The target is the biotin carboxyl carrier protein subunit of acetyl-CoA carboxylase, from Pseudomonadota.

Target sequence: MIEITSEMAGAIVALNFGPGDKVSPGDELVVMESMKMEMPVLSPASGTVSSVSVAEGDVVQAEQVLMTIA

Starting antibody Fv, numbered sequentially along each chain: VH: QVQLQQSGAEVMKPGASVKISCKGTGYDFDKSYTEWVKQRPGHGLERIGEIISGIGEINYNEKFRGKATFTADKSSKTAYMQLSSLTSEDSAVYYCARNELLGEPEQYWGQGTSVTVSS VL: DVLMTQTPLSLPVSLGDQASISCRSSQSLIQLNIGQVLEWYLQKPGQSPKLLIYKVSELASGVPDRFSGSGSGTDFTLKISRVEAEDLGVYYCFQANEGGATFGGGTKLEIK

The predicted pose of the binder on its target:
């Protein structure tokens, strides 16, 4: 099980995948905005999204878990 | 045009501390961040740092670490910057600017607060 | 830190002239999958700075279309197609892609 975390504090712009969705390496799982910079959070591996811990519009802290991939 | 309201001008002695406030209404305080900017007479703009209002995450320009301290009060929708151990080099106009975290940039600036440090 | 160098330091113009201001960064602002956060500000005498251009070339709300921004990497340009009296003041470029966010040194647009 892989935890997908934010590198920086910021806001969730988009959630492109939800629980049960299959993902591949490089898929844009989440798009974040941190202080004027939009940044994709990419999948490191193939798998299936098992949980999502955030919603679009949420403000998150650095290293906060956004979702898990099994 | 919406502008933020900053506290009034301050005349301070060397070694003192000063706290500048920055308040506005009509925006989502929790989903914004405040930047602080210094401008000495005849000099350009220097970015001091920023605070994300909703979570209190702070990033200082390293030059100002230990000089500036940011806080925010959610109930009053007010951001604060304290400057410590004042010297003549701290004499400047200080601005706050608010930015929305999401969407197109809607940016609001305060009117500036003049700080004069005299011996 | 990324150093932002503006040229010229002073730009005297006649009303109606085209004006062009250059901003050069000490390192490229291009990052994989991340847009360039390059902005232009105007500070008129006695006023707070005002955002003109964001994301290199996008006009901020309420900014006349005689302003335009362009560039990429290390070289960026602000142009004013026909200078009006209300355009006078000091222009700053600003980057937030790398390290601490930094302003350029400023370019004063003034009447000849």
């Amino acid at each position: 099980m892989i935890e997908i975390t934010s590198e920086m504090a910021g806001a969730i712009v988009a959630l492109n995948f939800g629980p049960g969705d299959k993902v591949s390496p490089g898929d844009e799982l989440v798009v974040m905005e941190s202080m004027k910079m939009e940044m994709p959070v990419l999948s490191p591996a193939s798998g299936t999204v098992s949980s999502v811990s955030v919603a679009e519009g949420d403000v998150v802290q650095a290293e906060q878990v956004l979702m898990t991939i099994a | 045009q919406v502008q933020l309201q900053q506290s009034g001008a301050e005349v301070m002695k060397p070694g003192a501390s000063v706290k500048i406030s920055c308040k506005g209404t009509g925006y989502d305080f929790d989903k914004s961040y405040t930047e602080w900017v210094k401008q000495r007479p005849g000099h350009g703009l220097e970015r001091i740092g920023e605070i994300i209002s909703g979570i209190g995450e702070i990033n200082y320009n390293e030059k100002f670490r230990g000089k500036a301290t940011f806080t925010a009060d959610k109930s009053s929708k007010t951001a604060y910057m304290q400057l410590s151990s004042l010297t003549s080099e701290d004499s400047a106009v200080y601005y706050c600017a608010r930015n929305e975290l999401l969407g197109e940039p809607e940016q609001y600036w305060g009117q500036g607060t003049s700080v004069t440090v005299s011996s | 830190d990324v150093l932002m160098t503006q040229t010229p330091l002073s730009l005297p113009v006649s009303l109606g002239d085209q004006a062009s201001i250059s901003c050069r960064s000490s390192q490229s602002l291009i990052q994989l999958n991340i847009g360039q956060v390059l902005e232009w500000y105007l500070q008129k005498p006695g006023q707070s700075p005002k955002l003109l251009i964001y994301k290199v070339s996008e006009l901020a709300s309420g900014v006349p279309d005689r302003f335009s921004g362009s560039g990429s990497g290390t070289d960026f340009t602000l142009k004013i197609s026909r200078v009006e009296a209300e355009d006078l003041g000091v222009y700053y470029c600003f980057q937030a892609n790398e390290g601490g966010a930094t302003f350029g040194g400023g370019t004063k647009l003034e009447i000849k």

Every structure and every effect on binding described here comes from computation, not from experiment.

## Mutant 1

With VH I55V, VL N33T and VL A96V, the antibody is expected to be a stronger binder. The shorter VH V55 still reaches target V59 and Q61. VL V96 packs against target M35 and M37, where alanine only grazed M37, and VL T33 shifts from target P40 to M37 and M39. Extra hydrophobic contact with the methionines may help, as may new backbone hydrogen bonds from VH L102 to target E33 and VL I34 to target E38. All three mutations are kept.

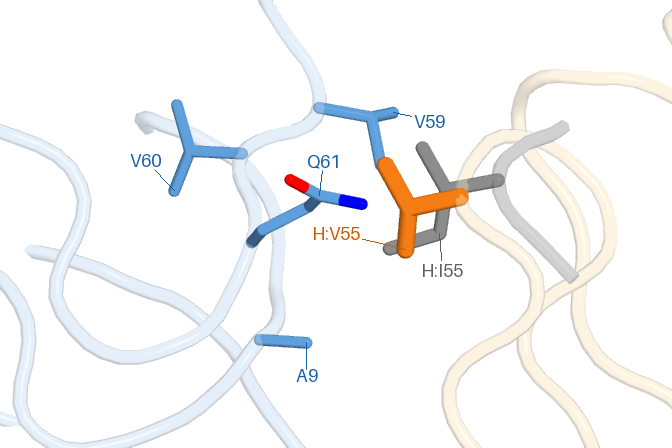
VH I55V beside target V59 and Q61, with the old side chain gray, the new one orange and target residues blue. Throughout, dashed lines are the polar contacts of just the one model drawn; the text follows the consensus of the predictions, so the two can differ.

## Mutant 2

Adding VH E57S and VH L101F gives a predicted stronger binder, and both carry forward. In CDR-H3, leucine covered target A11 and V59, while phenylalanine also reaches G10 and E33. A flat ring plausibly suits this stretch of strand, where glycine and alanine leave room to lie close. VH S57, meanwhile, gives up most of the contact with target A9.

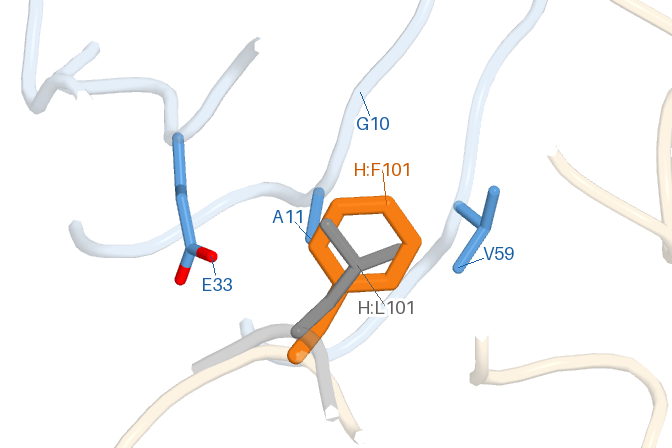
VH L101F with target G10, A11, E33 and V59.

## Mutant 3

VH E35Q, VH L102M and VL T33D leave expected binding about the same, so none is adopted. VH M102 and VL D33 keep their predecessors' contacts. VH Q35 loses the salt bridge to target K36, which may be tolerable because VL E39 also pairs with that lysine.

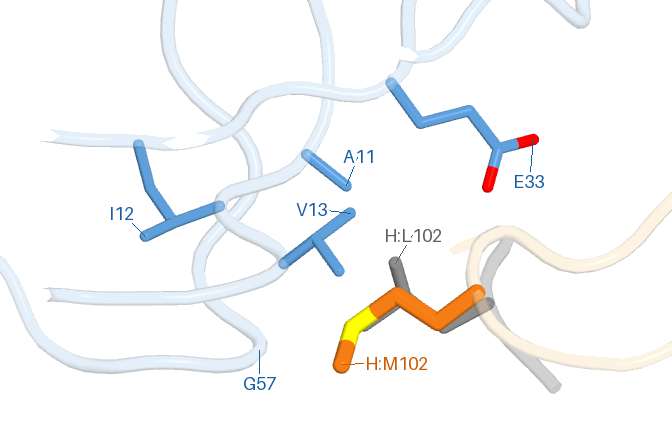
VH L102M near target A11, V13, E33 and G57.

## Mutant 4

The combination of VH D30E and VH F101R is expected to be a far weaker binder and is dropped. No reliable pose emerges, so its contacts are unknown. VH D30 only brushed target V59, which makes the other change the likelier cause: it puts a charge where a ring covered a largely nonpolar patch.

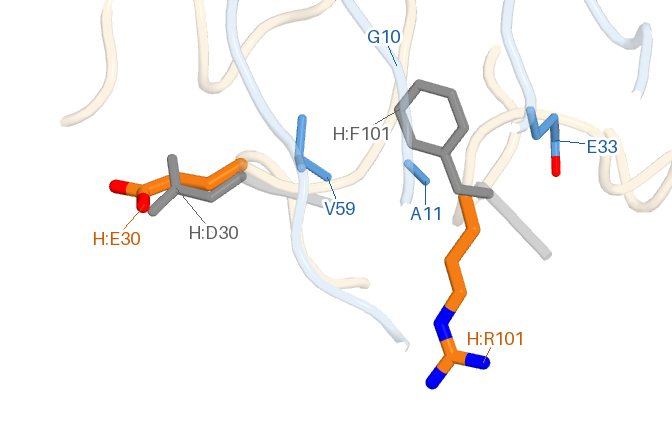
VH F101R and D30E laid onto the earlier design's pose, with target G10, A11, E33 and V59.

## Mutant 5

VH G54A, L102M and E104R together yield what should be a stronger binder by prediction, and this becomes the best design so far. VH A54 edges toward target V59, and neighboring VH V55 picks up V60. VH M102 loses target A11 but holds V13, G57 and its backbone hydrogen bond. VH R104 makes no lasting contact, though its charge may suit this acidic target. The contacts single out no clear cause.

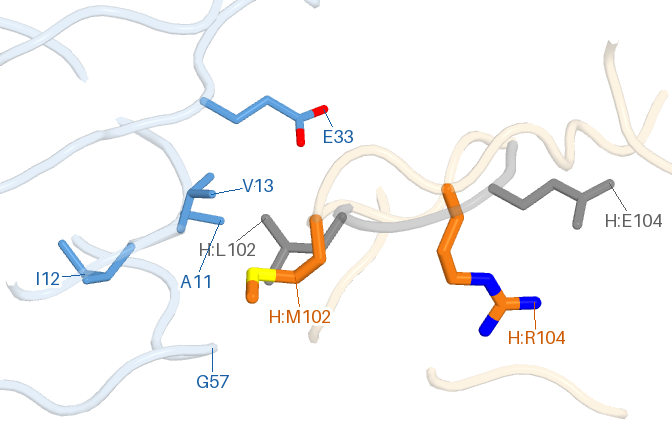
VH L102M and E104R, shown with target A11, V13, E33 and G57.

## Mutant 6

Carrying VH Y33E, S57N and F101L, this mutant is expected to be a weaker binder and is set aside. VH N57 regains packing on target A9, but VH L101 gives up target G10 and E33. VH E33 makes only glancing contact and introduces an acid near the target's own E33. Both the lost ring contacts and the added charge could matter.

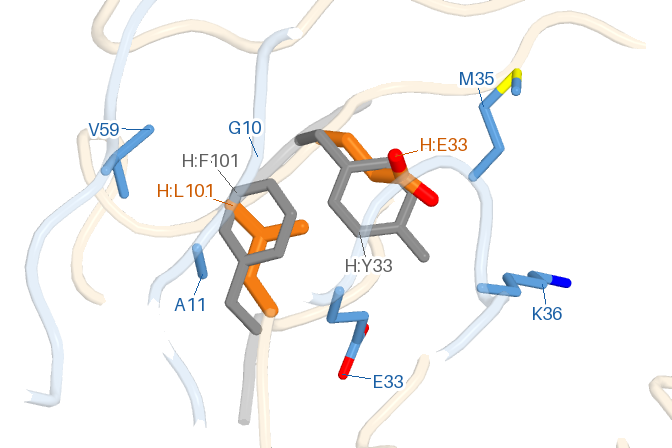
VH F101L and Y33E with target G10, A11, E33, M35, K36 and V59.

## Mutant 7

For VH Y33R, E35T and V55I, the prediction is a weaker binder, and they are discarded. VH R33 forms a salt bridge with target E33, but VH T35 loses the one with K36, and VH I55 lets go of target V60. Other VH contacts with target A9, G10 and G57 also vanish. One new ion pair apparently cannot repay these losses.

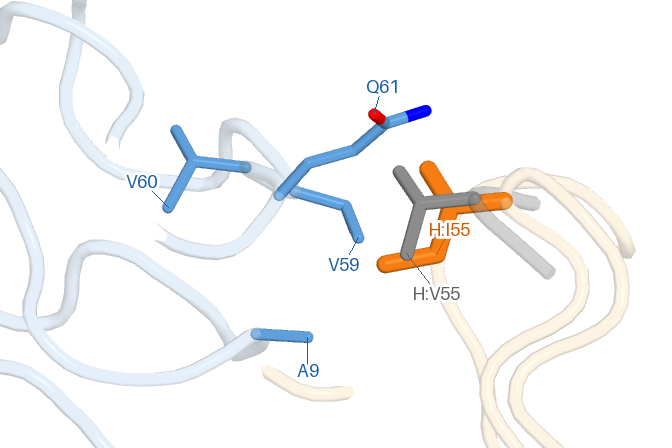
VH V55I among target A9, V59, V60 and Q61.

## Mutant 8

VH P105G and VL E98L are expected to make a stronger binder, and both are retained. In CDR-L3, glutamate barely met target M37, whereas leucine packs against it, a natural pairing of nonpolar side chains. VL I34 also settles onto target M37 and M39, although VL V96 loses M37. VH G105 has no steady contact, so any contribution is probably indirect.

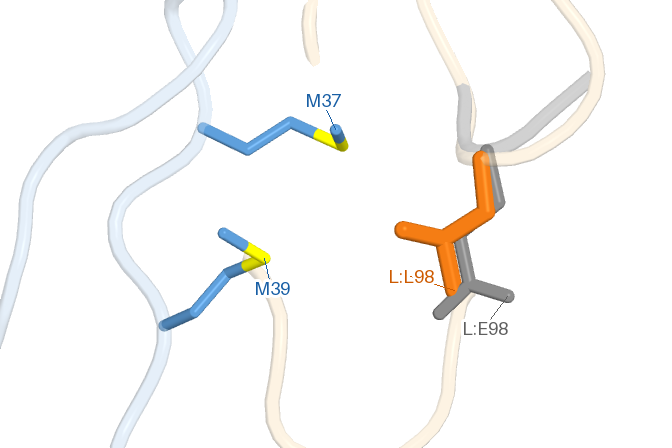
VL E98L next to target M37 and M39.

## Mutant 9

Introducing VH A54V, VH M102V and VL T33V produces a predicted weaker binder, so the best design so far stands. VH V54 gains packing on target V59, and VL V33 stays on P40. In CDR-H3, however, VH V102 loses target V13 and the backbone hydrogen bond to E33. Valine seems too short for a gap that leucine and methionine both span.

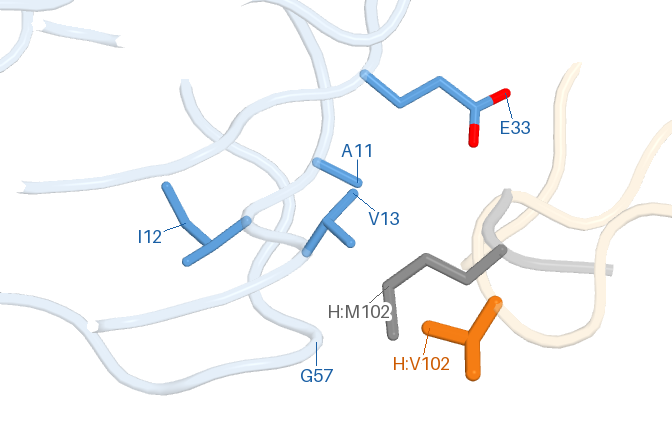
VH M102V with target A11, V13, E33 and G57.

## Mutant 10

With VL T33K, G35Y and L98F, expected binding is essentially unchanged, and the mutations are not kept. VL F98 spreads across target M8, M35, M37 and M39, VL K33 adds a salt bridge to target E28, and VL Y35 only skims target E38. The contacts do not explain why this larger footprint brings no gain.

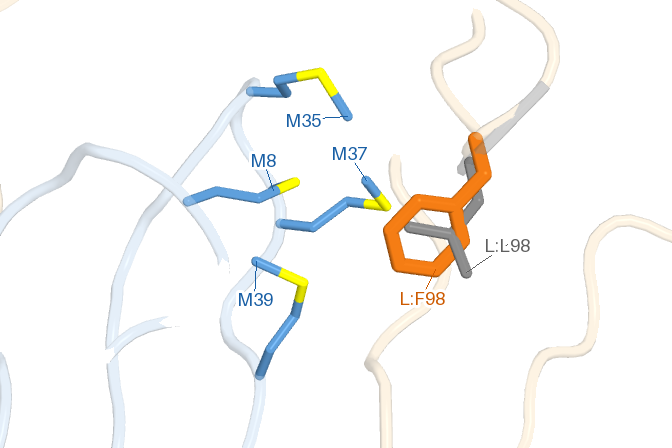
VL L98F among target M8, M35, M37 and M39.

## Mutant 11

VH Y33H, VL K55W and VL N97K are predicted to bind about as well as the best design so far, which stays in place. VH H33 rests against target K36 as tyrosine did, and VL K97 remains peripheral. VL W55 trades a salt bridge with target E38 for packing, while VH R104 takes over the ion pair, perhaps compensating.

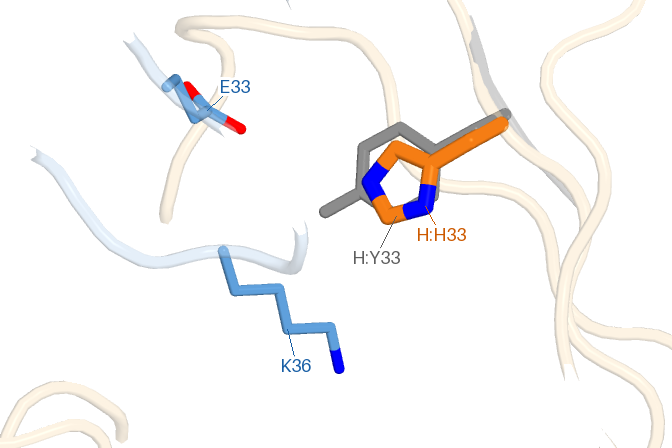
VH Y33H beside target E33 and K36.

## Mutant 12

Combining VH Y33K, VH V55I and VL T33S gives what is expected to be a much weaker binder, and it goes no further. VH K33 loses the ring's packing against target K36 and brings like charges together, a plausible penalty. VH I55 again misses target V60, while VL S33 keeps target P40.

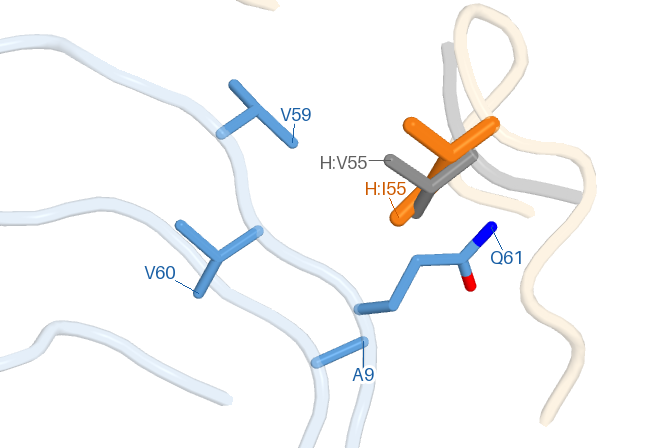
VH V55I with target A9, V59, V60 and Q61.

## Mutant 13

VH I58V, VL T33G and VL N97T make an expected stronger binder, and all are adopted. None adds packing of its own, and VL G33 largely releases target P40. Elsewhere, VH A54 closes onto target V59 and VL V96 regains M37, while VH V55 loses target V60 and VL Y41 loses its hydrogen bond to K36. Smaller side chains may let the loops settle, but the contacts give no firm answer.

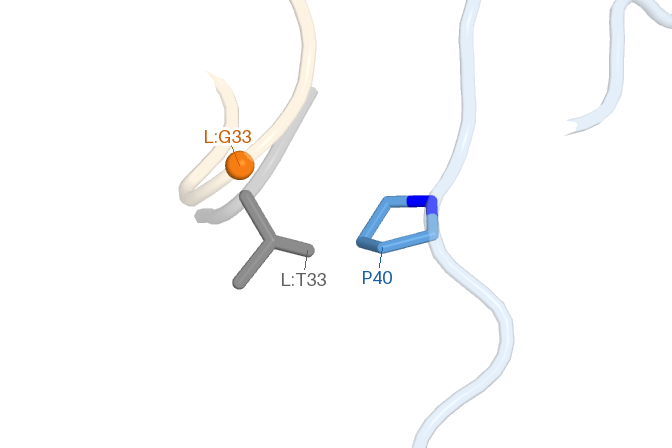
VL T33G near target P40.

## Mutant 14

The set of VH E100I, VH F101L and VL V96T is expected to be a weaker binder and is rejected. VL T96 keeps both target methionines, M35 and M37, and VH I100 only grazes target E33. VH L101 once more surrenders target G10 and E33, adding to the evidence that the ring matters.

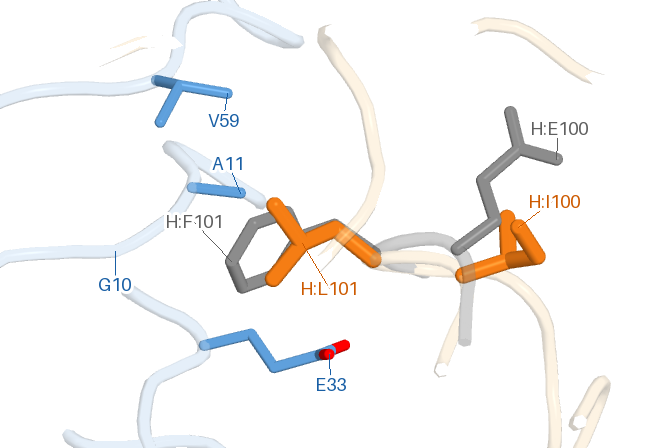
VH F101L and E100I with target G10, A11, E33 and V59.

## Mutant 15

VH D30T and VL V96M make no real difference to predicted binding and are left out. VH T30 stays at the fringe of target V59. VL M96 holds target M35 and exchanges M37 for K36, apparently an even trade.

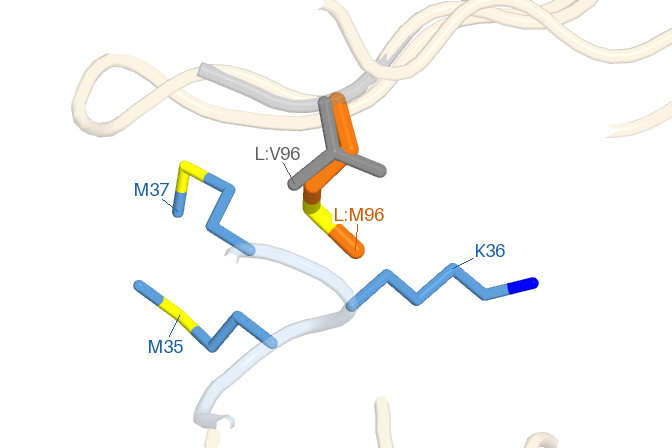
VL V96M against target M35, K36 and M37.

## What the target wants

The best design overall is mutant 13, expected to be a far stronger binder than the starting antibody, with a confidently modelled interface.

Final sequence: VH: QVQLQQSGAEVMKPGASVKISCKGTGYDFDKSYTEWVKQRPGHGLERIGEIISAVGSVNYNEKFRGKATFTADKSSKTAYMQLSSLTSEDSAVYYCARNEFMGRGEQYWGQGTSVTVSS VL: DVLMTQTPLSLPVSLGDQASISCRSSQSLIQLGIGQVLEWYLQKPGQSPKLLIYKVSELASGVPDRFSGSGSGTDFTLKISRVEAEDLGVYYCFQVTLGGATFGGGTKLEIK

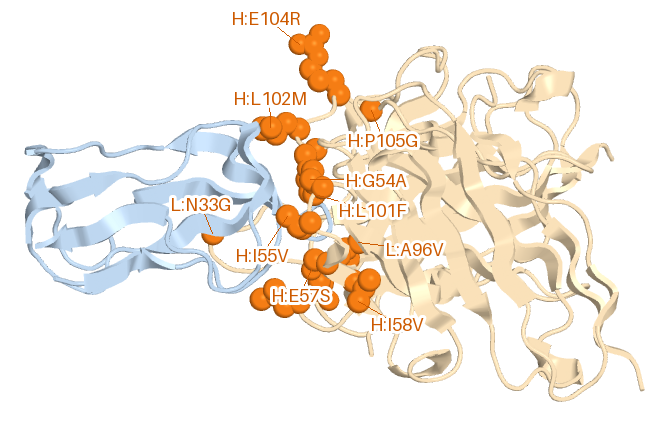
The final complex, with the target pale blue, the binder pale orange and side chains that differ from the start as orange spheres.

Because mutations came in groups, individual preferences are inferences. The predictions favor an aromatic ring at VH 101 over target G10, A11, E33 and V59, and a long nonpolar side chain, methionine or leucine, at VH 102 to reach target V13. Beside target V59, they favor small residues: alanine at VH 54 and valine at VH 55.

Target M35, M37 and M39 appear to suit hydrophobic partners, supplied by VL I34, V37, V96 and L98. Target K36 sits between two acids, VH E35 and VL E39, with a ring at VH 33, where histidine also seems tolerated. VL K55 pairs with target E38, and VH K31 hydrogen-bonds to the backbone of target G57.

The predictions argue against charged side chains at VH 33, leucine or arginine at VH 101, valine at VH 102 and isoleucine at VH 55. Extra bulk or a new salt bridge does not reliably improve predicted binding.